# Fitting a nanobody to a copper-binding protein

A lysine on one strand of the target reaches into a cluster of aspartate and tyrosine side chains from the nanobody's CDR3 loop. The target is a plastocyanin/azurin family copper-binding protein from Rhodobacterales, and the rest of the site consists of loops and a short helical stretch. Nothing here is measured: structures and binding outcomes alike are a model's predictions.

Target sequence: MEPEYLMVQPGDTVKFIAADPGHNAATIAGMIPGDGRKFVGKINEEIEVILTDAGIWGIKCSPHYTMGMVMLIQVGDTPANEADLPDNLPDAARQRMLDILERRDAES

Starting nanobody: QVQLVESGGGLVQAGGSLRLSCAASGFIESIYLAAWYRQAPGKEREWVAAIYAEDDDTKYADSVKGRFTISRDNAKNTVYLQMNSLKPEDTAVYYCYVDGLDDYWGQGTQVTVSA

The predicted pose of the binder on its target:
């Protein structure tokens, strides 16, 4: 998923574009901050969501979740860290998120 | 602690059919999507089919379109996968998945398709 780490502010709209067939965007359980709303987009459909709650949002592609197709969205000023990752992530998804955090830190 | 339990797997000859079932052991609040995944030996778990709770819309991986049908019975809280025209490459452990307020995974049921 591109970008793999997105920074926005509370109330911003995020658009998930269906550039290639076979993909969607859905919130990962345990990675929805505060009272944020879960969403599960339909495969092959572009969706727009408003991220109102500050914190770290984990996003998956449902068909490719177990293969590690995930991303992180930082809403507000607090960066994601390893402690934000729930224990029940599929192994490939957890590893991908750790890699995302490592790449983000190398770029800062 | 809700558990998903798959059944209906087994050994079948190529060209045959199987119907998988997935039942929840208790109440699952706010179901958004139910799906089947499969994992062949030495491969990553891959998505097979999904059904959206809101409108019962269905989506399929290209490898199974026209052969597999996902459905559900809300009265029985059960999800089905009808697998027709089975091929040896469909051999895998099939996992039920529910995307609700939490991630729910079944333990898997083995499907073996012999040539």
């Amino acid at each position: 998923m591109e970008p793999e780490y997105l920074m926005v502010q509370p109330g911003d709209t995020v658009k998930f574009i269906a550039a290639d067939p076979g993909h969607n965007a859905a919130t990962i359980a345990g990675m929805i901050p505060g009272d944020g709303r879960k969403f599960v987009g339909k495969i092959n459909e572009e969706i727009e969501v408003i991220l109102t709650d500050a914190g770290i949002w984990g996003i998956k592609c449902s068909p490719h979740y177990t293969m590690g197709m995930v991303m992180l969205i930082q809403v507000g000023d607090t960066p994601a860290n390893e402690a934000d990752l729930p224990d029940n992530l599929p192994d490939a998804a957890r590893q991908r998120m750790l890699d995302i955090l490592e790449r983000r830190d190398a770029e800062s | 602690q809700v558990q998903l339990v798959e059944s209906g797997g087994g050994l079948v000859q190529a060209g045959g059919s199987l119907r998988l079932s997935c039942a929840a052991s208790g109440f699952i609040e706010s179901i958004y999507l139910a799906a089947w995944y499969r994992q062949a030996p030495g491969k990553e778990r891959e998505w097979v089919a999904a059904i959206y709770a809101e409108d019962d819309d269905t989506k399929y991986a290209d490898s199974v379109k026209g052969r597999f049908t996902i459905s559900r019975d809300n009265a029985k809280n059960t999800v089905y996968l009808q697998m027709n025209s089975l091929k040896p490459e469909d051999t895998a452990v099939y996992y039920c998945y529910v995307d609700g307020l939490d991630d729910y995974w079944g333990q898997g049921t083995q499907v073996t398709v012999s040539a």

Numbering is sequential along each chain and follows no antibody scheme. That lysine is target K60, met by binder Y97, D99 and D103. Binder CDR1 lies against target K38 and V40, CDR2 against G41, K42 and I43, and the framework against I43, S62, P63, T66 and M67. Every substitution is in the binder, and each variant is compared with the baseline, the best design so far.

## Y to I at position 32

This substitution is predicted to be deleterious. Y32 rests against target K38 and V40, whereas isoleucine leaves the nanobody without a reliable placement. A short, branched side chain may cover this patch less well than a ring.

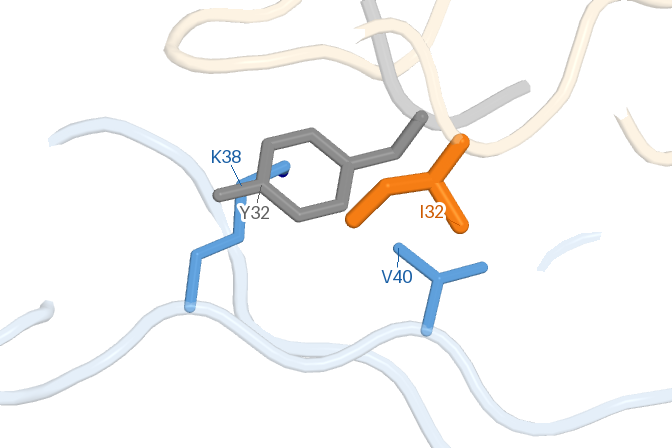
Y (gray) to I (orange) at position 32, beside target K38 and V40 (blue). The close-ups each come from a single predicted structure, whose polar contacts are dashed; the description keeps to bonds found in a majority of the models.

## Y to W at position 32

The variant is a better predicted binder and becomes the baseline. W32 keeps the contacts with target K38 and V40, while binder D57 and D103 gain packing against target K42 and Y65, respectively. The broader ring plausibly covers more of the valine and the lysine's hydrocarbon stem.

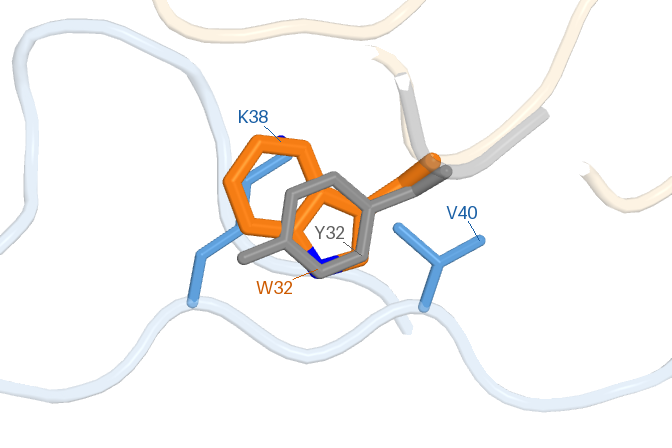
Y to W at position 32, beside target K38 and V40.

## W to A at position 32

Alanine is predicted to be severely damaging. The model cannot settle on a bound arrangement, perhaps because a methyl group cannot span target K38 and V40 as tryptophan does.

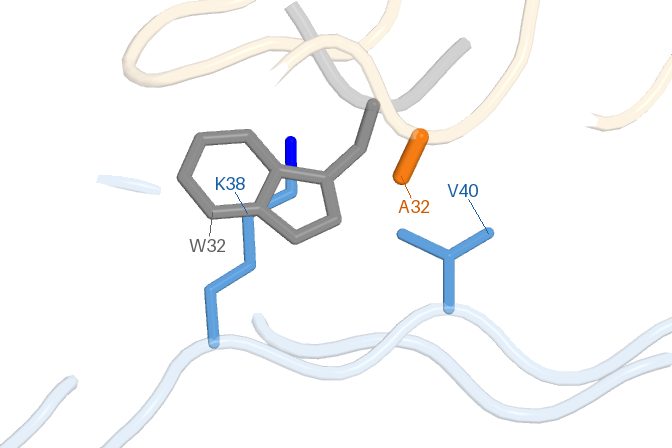
W to A at position 32, with target K38 and V40.

## L to R at position 33

By the model, this variant is far less likely to bind. L33 makes a nonpolar contact with target V40, and with arginine the docking becomes uncertain. A long, charged side chain is probably hard to accommodate against valine.

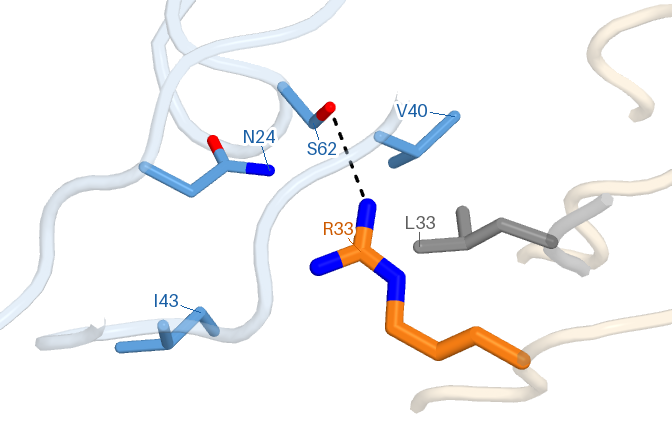
L to R at position 33, among target N24, V40, I43 and S62.

## W to L at position 32, Y to I at position 52, D to E at position 57

The combination is far inferior by the score. In the baseline, W32 covers target K38 and V40, Y52 hydrogen-bonds to the backbone of target G41 and I43, and D57 forms a salt bridge with target K42. The variant has no dependable placement, and no single substitution can be blamed.

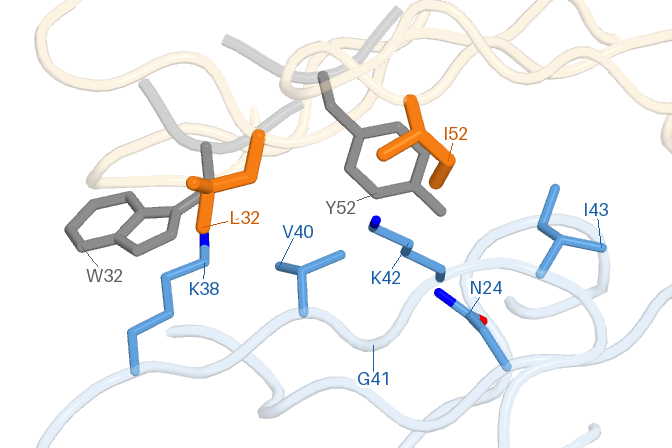
Y to I at position 52 and W to L at position 32, near target K38, V40, G41 and K42.

## D to S at position 57

Serine gives a poorer predicted binder. A hydrogen bond replaces the salt bridge and packing with target K42, and binder D103 loses its packing against target Y65. The lysine appears to prefer a negatively charged partner to a merely polar one.

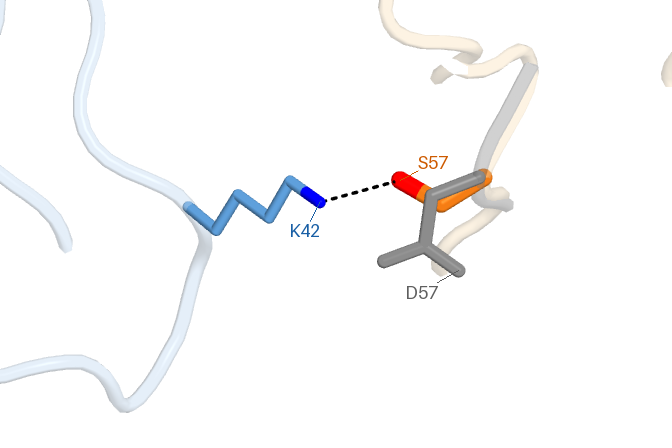
D to S at position 57, beside target K42.

## L to Y at position 101

This substitution is predicted to be neutral, so the baseline keeps leucine. Either side chain only grazes target A29, which suggests that a ring has little to engage here.

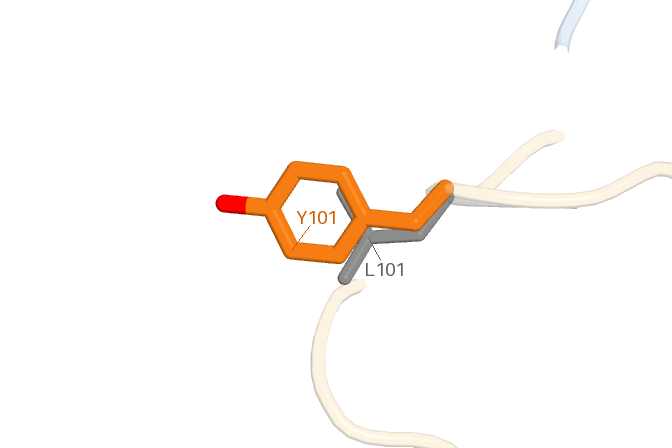
L to Y at position 101, with no target residue close enough to draw.

## D to S at position 99

Serine here is predicted to be strongly deleterious. D99 forms salt bridges with target K38 and K60, and without it no convincing complex emerges. Its negative charge likely anchors CDR3 between the lysines, a role a hydroxyl would fill poorly.

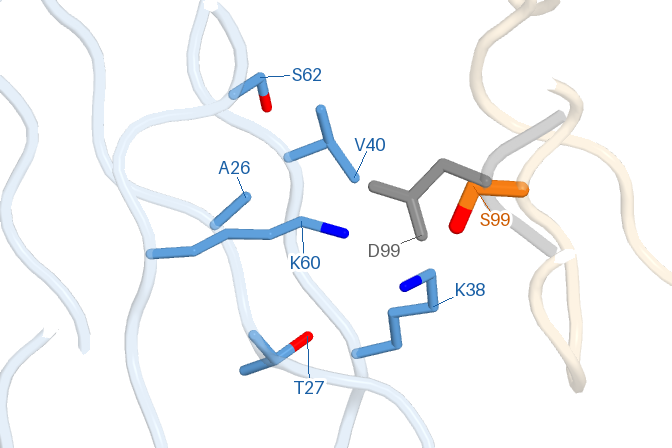
D to S at position 99, overlaid on the baseline pose, near target K38, V40, K60 and S62.

## W to K at position 32

The variant is a much poorer predicted binder. Tryptophan's fit against target K38 and V40 gives way to an uncertain placement. Lysine lacks a flat face and may repel K38; together with isoleucine and alanine, it suggests a preference for aromatics here.

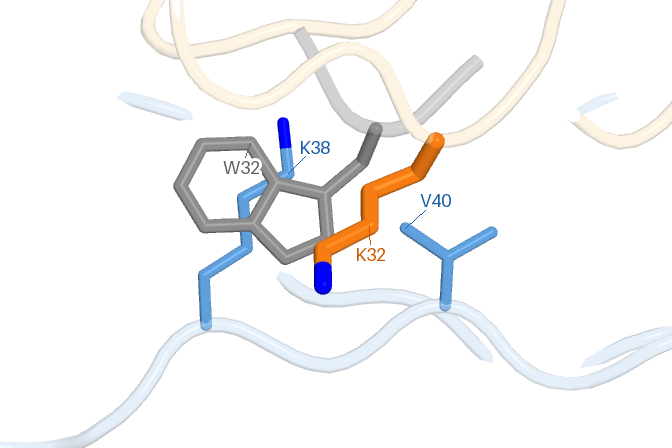
W to K at position 32, beside target K38 and V40.

## S to N at position 30, W to A at position 32, Y to I at position 52

Together these are predicted to be highly damaging. S30 has no consistent target contact, but the rings lying along target K38 and V40 to K42 are removed, and the model finds no trustworthy arrangement. Alanine at position 32 causes a large drop alone, so the other substitutions cannot be judged.

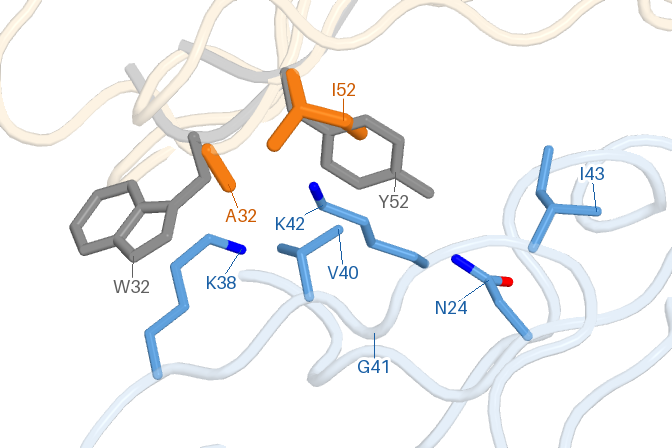
Y to I at position 52 and W to A at position 32, overlaid on the baseline pose, near target K38, V40, G41 and K42.

## K to Y at position 59, L to Q at position 101, D to F at position 102

This variant is superior by the score, and all three substitutions join W32 in the baseline. Where K59 touches only target I43, Y59 lies against both K42 and I43. Q101 still just brushes target A29, as does F102, which gives up aspartate's hydrogen bond to target N88. Elsewhere, binder Y52 gains a hydrogen bond to target N24, and D57 loses packing with target K42 but keeps its salt bridge.

Exchanging a positive charge for a ring beside K42 is a plausible source of the gain, but no variant isolates it.

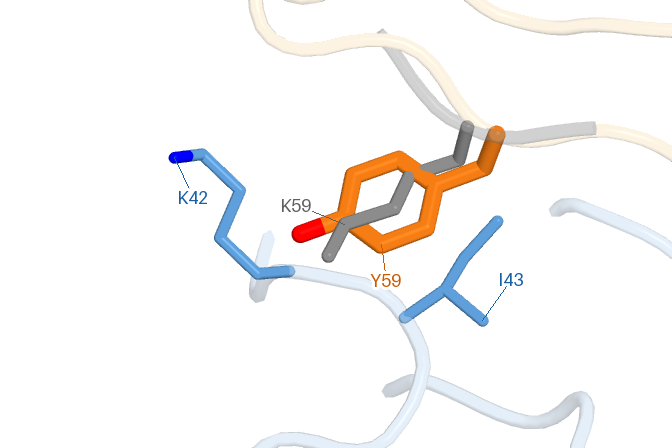
K to Y at position 59, beside target K42 and I43.

## Y to V at position 52, D to T at position 57, Y to S at position 97

The model rates this variant far less likely to bind. It removes the groups that hydrogen-bond to target N24, G41, I43 and K60, along with a charge facing K42. The docking becomes unreliable, and the individual costs cannot be separated.

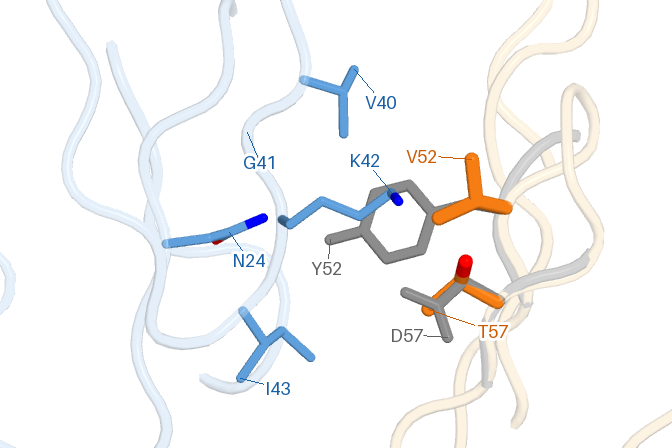
Y to V at position 52 and D to T at position 57, overlaid on the baseline pose, near target N24, G41, K42 and I43.

## Y to N at position 52

Asparagine is predicted to be strongly deleterious. Y52 lies on target G41 and K42 while hydrogen-bonding to N24 and the loop backbone; the variant cannot be placed with confidence. Asparagine is polar too, but probably lacks the necessary reach and surface.

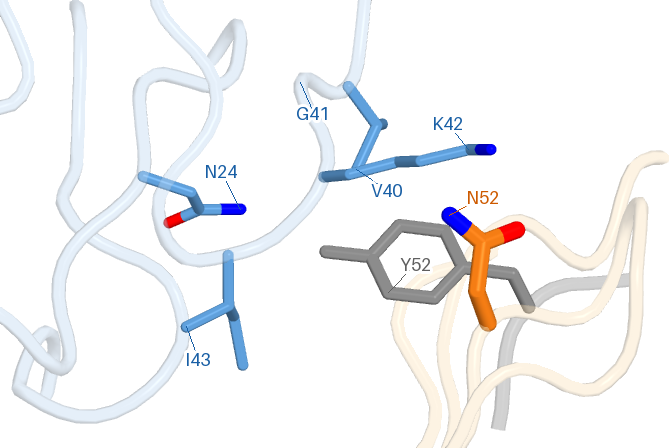
Y to N at position 52, near target N24, G41, K42 and I43.

## G to L at position 100

Leucine makes a far poorer predicted binder. The backbone hydrogen bond to target K38 survives, and binder D103 loses its packing against target Y65. That hardly explains so large a drop, though glycine may permit a loop shape that leucine strains.

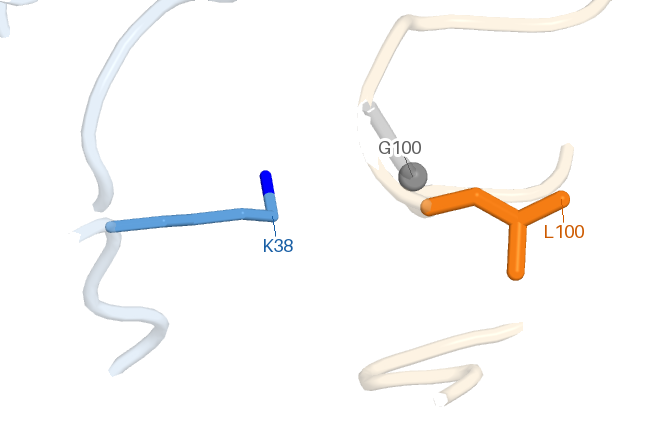
G to L at position 100, beside target K38.

## Y to M at position 52

Methionine is predicted to be very damaging. It still touches target K42, but loses the G41 packing and tyrosine's hydrogen bonds, while binder G100 loses its bond to target K38. Taken with asparagine, this suggests that the position needs a ring and a polar tip together.

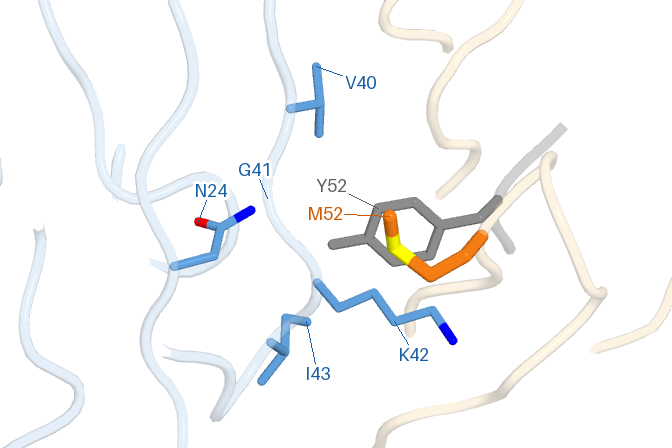
Y to M at position 52, near target N24, G41, K42 and I43.

## W to R at position 32, G to S at position 100, F to Y at position 102

This set is greatly inferior by the score. R32 stays against target V40 but trades packing on K38 for a hydrogen bond to its backbone. S100 keeps the backbone bond to target K38, Y102 still skims A29, and binder D103 loses packing against target Y65. Losing either the tryptophan or the glycine could contribute, but their effects are entangled.

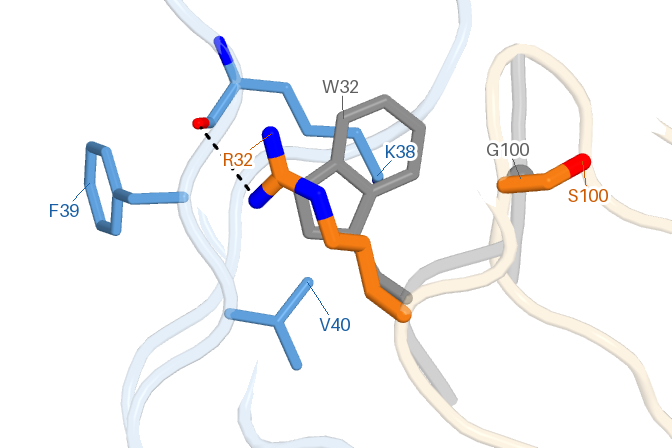
W to R at position 32 and G to S at position 100, near target K38, F39 and V40.

## The resulting design

The best design carries W32, Y59, Q101 and F102. It is a far better predicted binder than the start, with moderate confidence in its modelled interface.

Final sequence: QVQLVESGGGLVQAGGSLRLSCAASGFIESIWLAAWYRQAPGKEREWVAAIYAEDDDTYYADSVKGRFTISRDNAKNTVYLQMNSLKPEDTAVYYCYVDGQFDYWGQGTQVTVSA

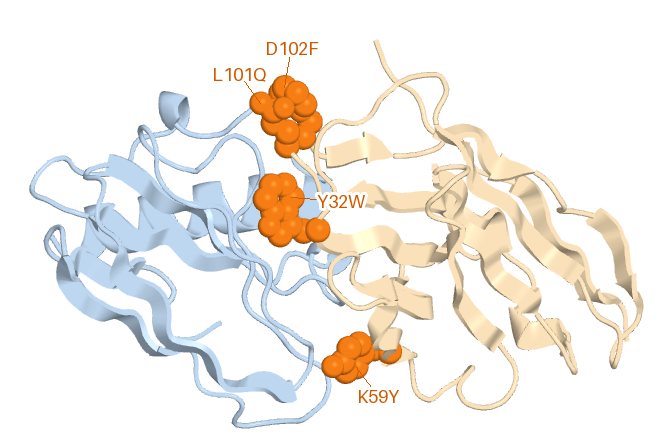
The whole final complex, with the target pale blue, the binder pale orange and side chains that differ from the start as orange spheres.

## What this target wants from a binder

The predictions favor acids and aromatic rings around the target's lysines. On the binder, that means aspartate at 99 between target K38 and K60, aspartate at 57 facing K42, tryptophan at 32 over K38 and V40, and tyrosine at 52 along G41 to I43. Nonpolar leucine suits position 33, and glycine suits 100. Binder Y59 is supported only alongside Q101 and F102, while position 101 appears permissive. Binder D55, Y97, D103 and the framework also make contacts, but none is tested alone.

The predictions argue against positive charge at 32 or 33, losing the rings at 32 or 52, neutralizing 57 or 99, and adding bulk at 100.